The target was the sulfurtransferase complex subunit TusB from an unclassified Nitrospirota bacterium, possibly a single domain of it: MRKVLYILSKGPAPLSDVLLPKEASPGKDISFLLIQDAVSLEQVPGAQTYALVDDVRARNVRTRFPTVSYRDMLRMIFDADAVIAL

The starting binder was an antibody Fv: VH: QVQLVQSGAEVKETGESLNISCKVSGNSSIFNIISWVRQMPGNGLEWMGRILIYYSVTNYRPSFQGHVTISADKSTSTAYLQWRSLKASDTAMYYCARDYHDSSLEGGVDVGFGIWGQGTMVTVSS VL: EIVMTQSPLTLPVTPGAPASISCRSSQSLLDKYGYNFLDWYLQKPGQSPQLLIYLVSKRFSGVPDRFSGSGSGTDFTLKISRVEAEDVGVYYCMQDLDGFDFGQGTRLEIK

Residues labelled HC or LC belong to the antibody's heavy or light chain, each numbered sequentially, and unlabelled residues belong to TusB. Every structure and outcome here was computed, with no binding measured.

The site was largely helical. In the starting model, the heavy chain covered a hydrophobic surface formed by I7, I35, Y70, M73, L74, I77, F78 and V83, with hydrogen bonds to Q36 and D54. The light chain faced the charged residues R57, R71, D72 and R75. This starting Fv was the first baseline, the best design so far against which each new one was compared.

## Design 1: CDR-H2

HC S56H replaced a serine whose hydrogen bond to Q36 involved the backbone. The design underperformed badly in silico and could not be placed reliably on the target. Histidine may have suited the loop poorly, but the contacts offered no explanation.

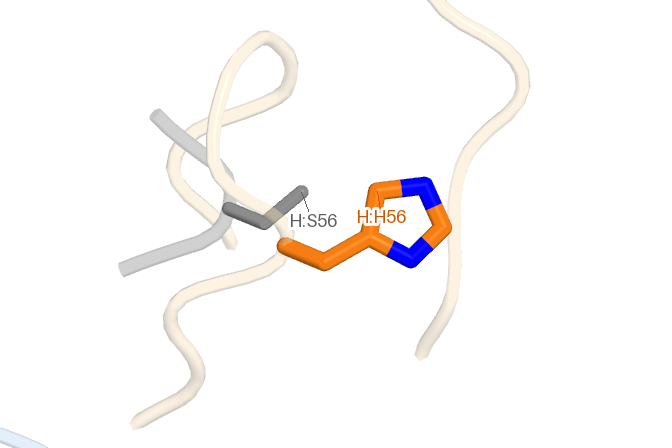
HC S56H on the baseline pose, with the old side chain gray, the new one orange and no target residue (blue in the close-ups) near enough to draw. Only one of the repeated predictions is pictured each time, with dashes for its possible hydrogen bonds; the text goes by what most predictions agree on, which may be fewer bonds.

## Design 2: CDR-H2 and CDR-L1

The mutations were HC V57K + LC K32Y + LC Y33D. The valine had rested against I35 and M73, the lysine had formed a salt bridge with D72, and the tyrosine had lain along R75. This combination fell far below the baseline, with no dependable binding geometry. Putting a charge on a hydrophobic patch and removing a salt bridge were both plausible costs.

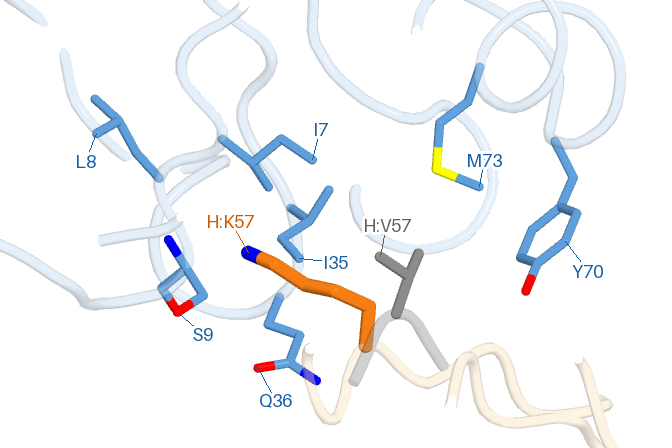
HC V57K overlaid on the baseline pose, near I7, I35, Q36, Y70 and M73.

## Design 3: CDR-L1 and CDR-L3

LC K32I + LC L97E + LC D98Q altered the salt bridge to D72, a leucine grazing R71, and an aspartate that paired with R57 while sitting near the like-charged D54. A large drop followed, and the pose was uncertain. Losing the charged partners of D72 and R57 probably outweighed any relief of repulsion.

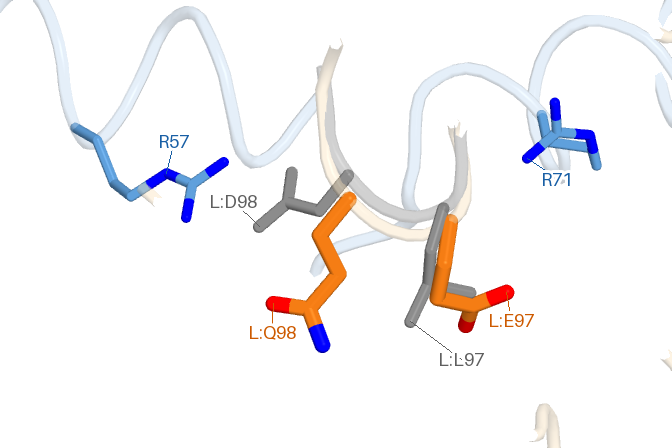
LC L97E and LC D98Q on the baseline pose, with R57 and R71.

## Design 4: CDR-L3

LC D98W changed only that aspartate between R57 and D54. It underperformed heavily and gave no trustworthy pose. The salt bridge may have been worth more than the nearby repulsion cost, or tryptophan may have been too bulky.

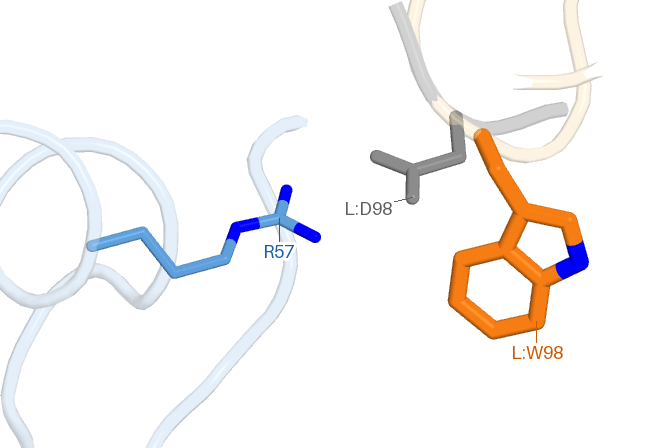
LC D98W overlaid on the baseline pose beside R57.

## Design 5: CDR-H1, CDR-H2 and CDR-L3

HC I33V + HC V57I + LC D96E made conservative changes to the isoleucine on L74, the valine on I35 and M73, and the aspartate holding R71 through a salt bridge and a backbone hydrogen bond. The design underperformed, and its placement was unclear. Each side chain differed by only one carbon, suggesting that at least one position was sensitive to fit.

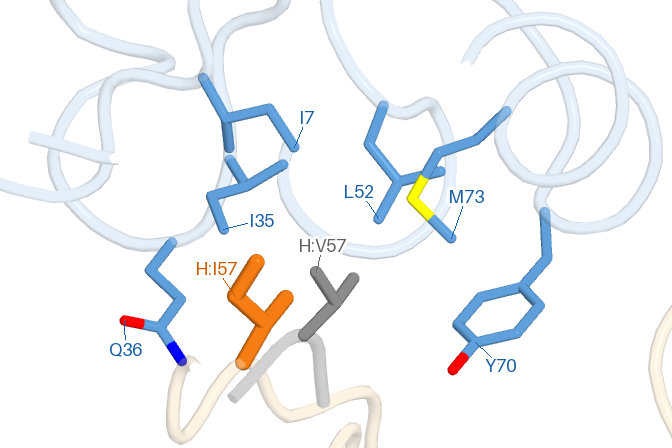
HC V57I on the baseline pose, among I7, I35, L52, Y70 and M73.

## Design 6: CDR-H2, CDR-L1 and CDR-L3

In HC I51L + LC F37Y + LC D96N, the isoleucine had only brushed Y70, while the phenylalanine and aspartate had both engaged R71. The result was far poorer than the baseline. Changing both neighbours of R71 together may have unsettled it, but without a reliable pose no mutation could be singled out.

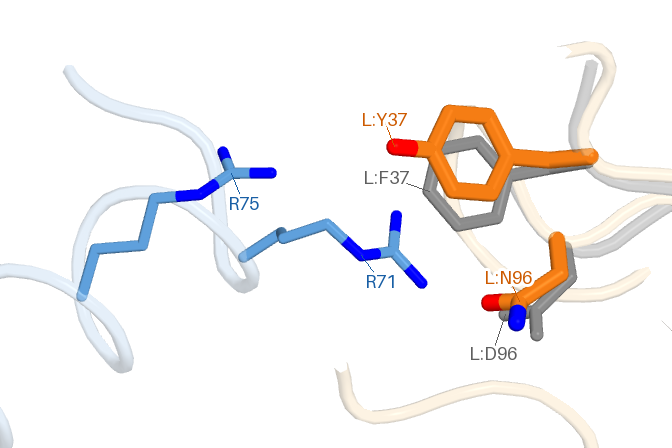
LC F37Y and LC D96N overlaid on the baseline pose, with R71 and R75.

## Design 7: CDR-L1

LC F37L removed the aromatic ring lying against R71. In silico it performed about level with the baseline and was not kept. Leucine scarcely reached R71. Elsewhere, HC G107 gained a backbone hydrogen bond to R75, LC K32 came near that like charge, and the repulsion between LC D98 and D54 disappeared. The ring seemed dispensable, perhaps because these shifts offset its loss.

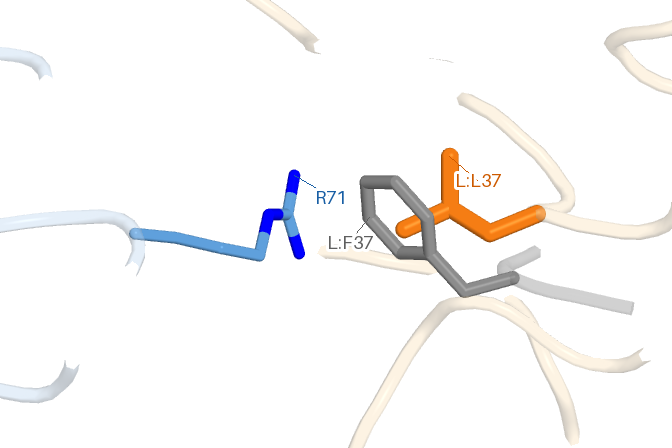
LC F37L beside R71.

## Design 8: CDR-H2, CDR-H3 and CDR-L3

HC V57F + HC G108S + LC D96N changed the valine on I35 and M73, a glycine with no consistent target contact, and the aspartate paired with R71. This design outperformed the starting Fv and became the baseline.

HC F57 kept I35 and reached I7 and A85 in place of M73, while HC S108 lightly touched R75. LC N96 retained the backbone hydrogen bond to R71 and exchanged the salt bridge for a neutral hydrogen bond. HC S56 let go of Q36, and HC N59 of D54. Fuller coverage of the hydrophobic strand residues was a plausible benefit, though this design alone could not apportion credit.

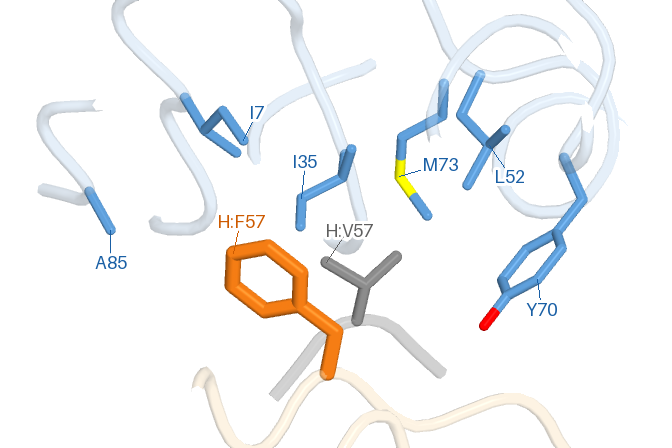
HC V57F among I7, I35, L52, Y70, M73 and A85.

## Design 9: CDR-H1, CDR-L1 and CDR-L3

HC I33F + LC K32L + LC N96V replaced the residues contacting L74, D72 and R71, respectively. It underperformed the new baseline by a wide margin, with no well-defined pose. Leucine and valine side chains could not supply the former polar interactions, and phenylalanine may have crowded L74.

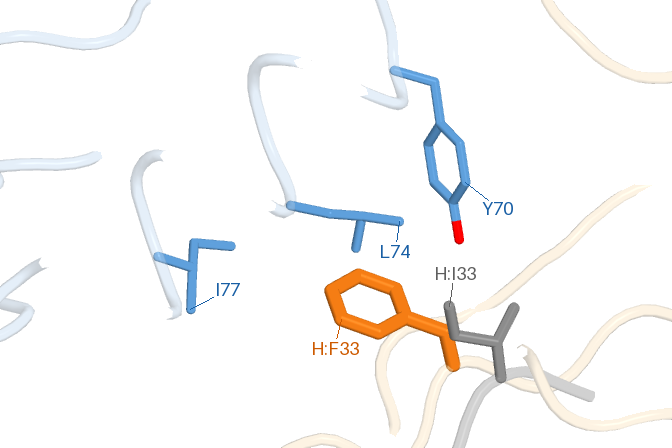
HC I33F with Y70, L74 and I77.

## Design 10: CDR-H3

HC G107M added a long side chain where glycine made a backbone hydrogen bond to R75. The design fell well short of the baseline and could not be positioned with confidence. In these surroundings, methionine may have lacked room or disturbed the loop's shape.

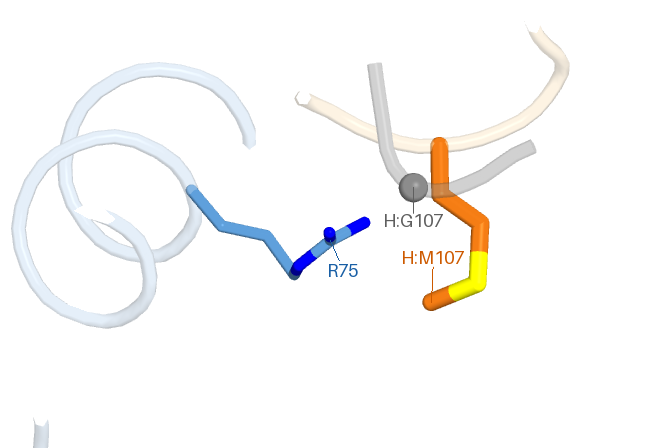
HC G107M on the baseline pose beside R75.

## Design 11: CDR-H2

HC Y55F took the hydroxyl off a ring that now rested on V83. The design outperformed the baseline in silico and replaced it. HC F55 contacted I77 as well as V83, so a wholly nonpolar ring probably settled more easily against these aliphatic side chains.

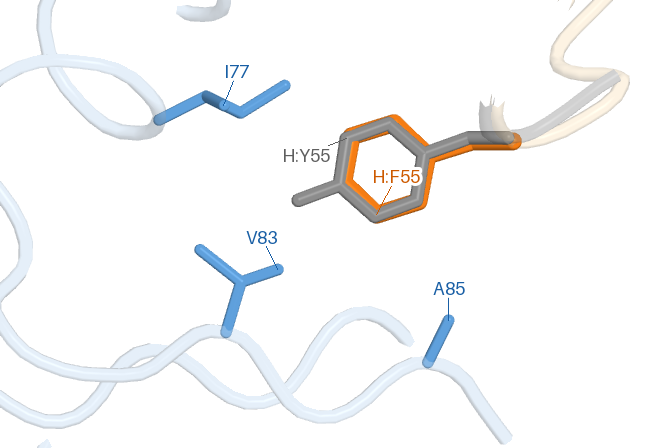
HC Y55F with I77, V83 and A85.

## Design 12: CDR-H1, CDR-H3 and CDR-L1

HC F31L + HC G107M + LC Y33T changed the phenylalanine on F78, the glycine hydrogen-bonded to R75, and the tyrosine lying against R75. Together they outperformed the baseline, and all were carried forward.

HC L31 stayed on F78, where HC M107 joined it. LC T33 only skimmed R75, and HC S108 now nestled against L74 and R75. Since HC G107M alone had fared badly in design 10, its effect evidently depended on context. The smaller neighbours may have let CDR-H3 settle differently, although HC F55 was also present by now.

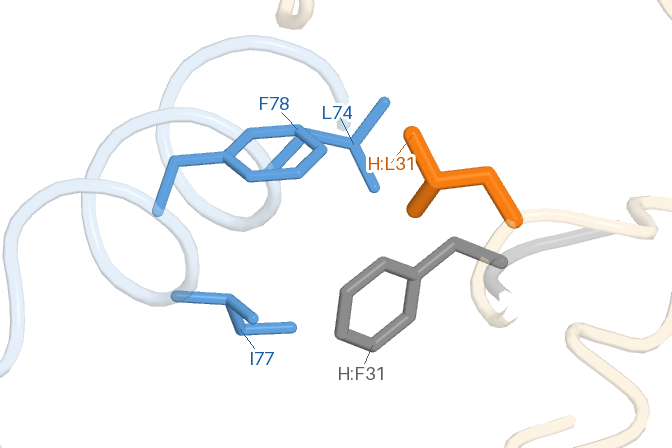
HC F31L with L74, I77 and F78.

## Design 13: CDR-H2 and CDR-L3

HC L52V + LC D98G + LC G99L altered a leucine loosely touching Y70, L74 and I77, the aspartate paired with R57, and a glycine grazing D54. Performance dropped steeply, and no reliable pose emerged. Losing the salt bridge was a likely contributor, as was moving a flexible glycine along the loop.

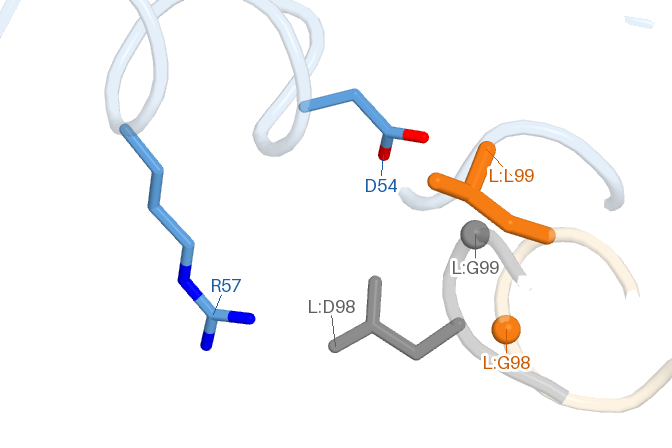
LC D98G and LC G99L near D54 and R57.

## Design 14: CDR-L3

LC D98W was tried again on the current baseline, where the aspartate still paired with R57 close to D54. Once more it underperformed severely. This time the model showed tryptophan lying against R57, while HC S108 lost L74. Contact with the indole ring apparently could not substitute for the charge pair.

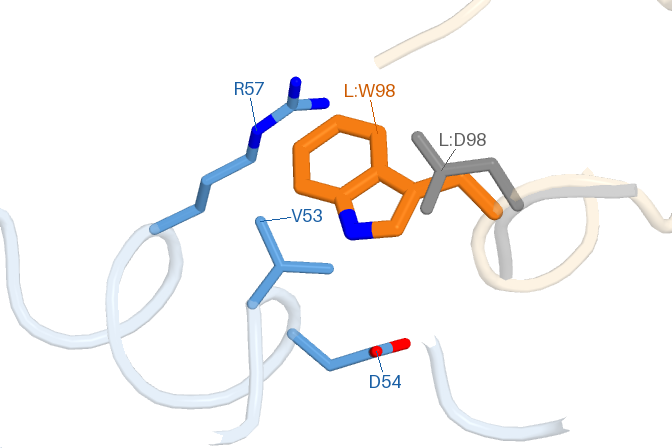
LC D98W with V53, D54 and R57.

## Design 15: CDR-H2 and CDR-L3

HC R50W + HC T58A + LC L97G replaced an arginine that bridged to D54 and leaned on Y70, a threonine hydrogen-bonded to Q36, and a leucine at the edge of R71. The design ranked far below the baseline.

HC W50 contacted Y70 and M73 without the salt bridge, HC A58 kept a backbone hydrogen bond to Q36, and LC G97 remained peripheral. New contacts appeared, including a hydrogen bond from HC D99 to Y70, but HC N59 lost Y70, HC M107 lost F78 and HC S108 lost L74. The missing charge pair and loosened CDR-H3 may have outweighed the gains.

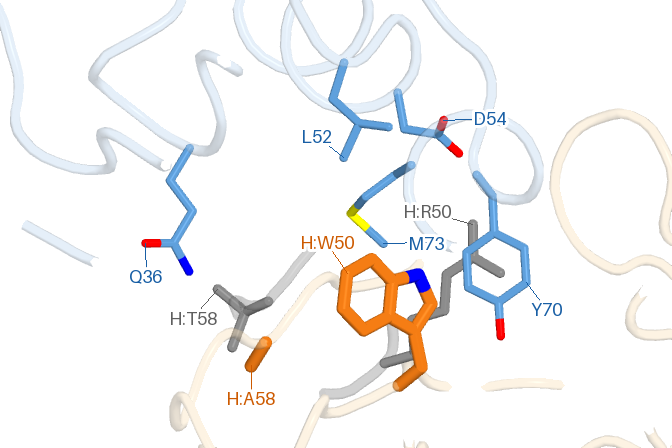
HC R50W and HC T58A with Q36, L52, D54, Y70 and M73.

## Design 16: CDR-H2 and CDR-L3

HC F57K + LC N96S + LC D98E changed the ring on I7, I35 and A85, the asparagine holding R71, and the aspartate paired with R57. This set underperformed by a large margin, leaving the pose unresolved. As in design 2, lysine seemed a poor match for the hydrophobic patch, but it was never tested alone.

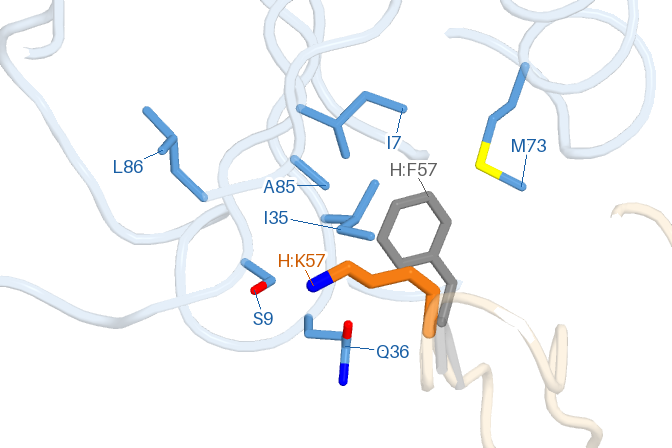
HC F57K overlaid on the baseline pose, near I7, I35, M73 and A85.

## Design 17: CDR-H2

HC F57V restored the original valine in place of the ring on I7, I35 and A85. The reversion greatly underperformed the baseline. Valine contacted I35, Y70 and M73 and made a backbone hydrogen bond to Y70, but did not reach I7 or A85. HC F55 picked up I7, Q36 switched from HC T58 to HC S56, and HC S108 lost L74. This single change supported a major role for the phenylalanine, probably through its greater reach.

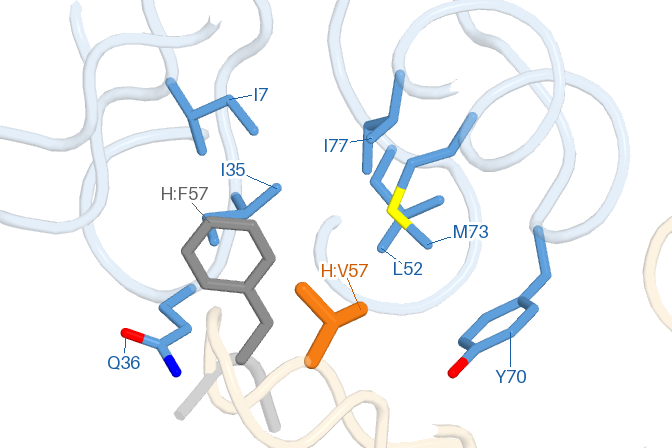
HC F57V among I7, I35, Y70, M73 and I77.

## Design 18: CDR-H1

HC L31F returned the leucine on F78 to phenylalanine. The design roughly matched the baseline, which was retained. The ring touched L74 and I77 as well as F78 without a clear benefit, suggesting that either hydrophobic residue served and that HC F31L had not driven the gain in design 12.

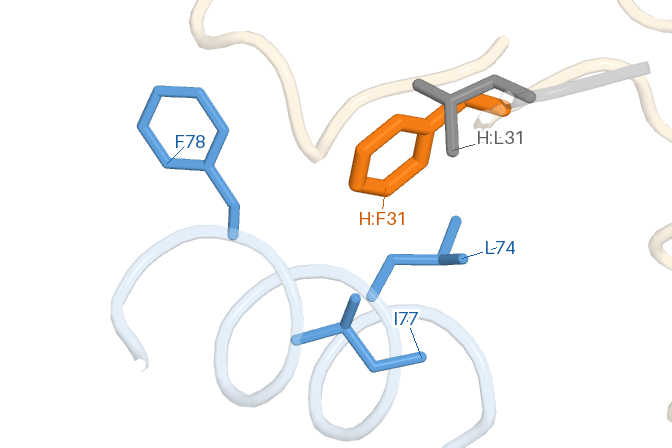
HC L31F with L74, I77 and F78.

## What the target wants

Design 12 was the best overall, far outperforming the starting Fv in silico, with a moderately confident predicted interface. It carried HC F31L + HC Y55F + HC V57F + HC G107M + HC G108S + LC Y33T + LC D96N: VH: QVQLVQSGAEVKETGESLNISCKVSGNSSILNIISWVRQMPGNGLEWMGRILIYFSFTNYRPSFQGHVTISADKSTSTAYLQWRSLKASDTAMYYCARDYHDSSLEMSVDVGFGIWGQGTMVTVSS VL: EIVMTQSPLTLPVTPGAPASISCRSSQSLLDKTGYNFLDWYLQKPGQSPQLLIYLVSKRFSGVPDRFSGSGSGTDFTLKISRVEAEDVGVYYCMQNLDGFDFGQGTRLEIK

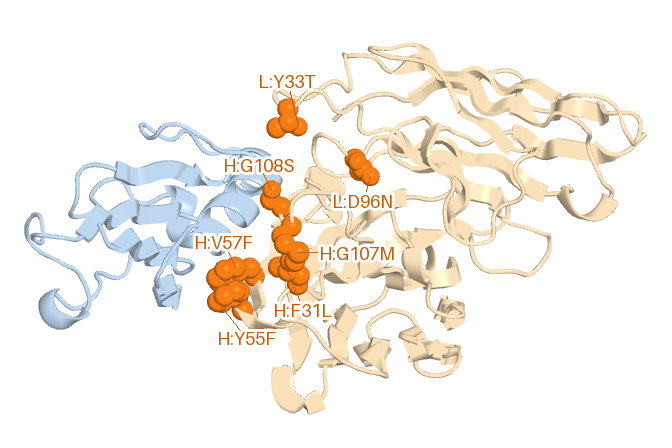
The final complex, with TusB pale blue, the Fv pale orange and side chains differing from the start as orange spheres.

The predictions favored nonpolar rings over the hydrophobic surface. The clearest evidence was for phenylalanine at HC 57, reaching I7, I35 and A85, and at HC 55, against I77 and V83. F78 accepted leucine or phenylalanine at HC 31, whereas methionine at HC 107 worked only alongside other mutations. Isoleucine at HC 33 and serine at HC 108 covered L74.

Around that core, the models favored complementary polar partners: aspartate at LC 98 for R57, arginine at HC 50 for D54, lysine at LC 32 for D72, and a hydrogen-bonding residue such as asparagine at LC 96 for R71. Of these, only LC 98 was mutated on its own, so the others were less certain.

The changes to avoid, by these predictions, were valine and probably lysine at HC 57, histidine at HC 56, and trading a salt bridge for hydrophobic bulk, most clearly with tryptophan at LC 98.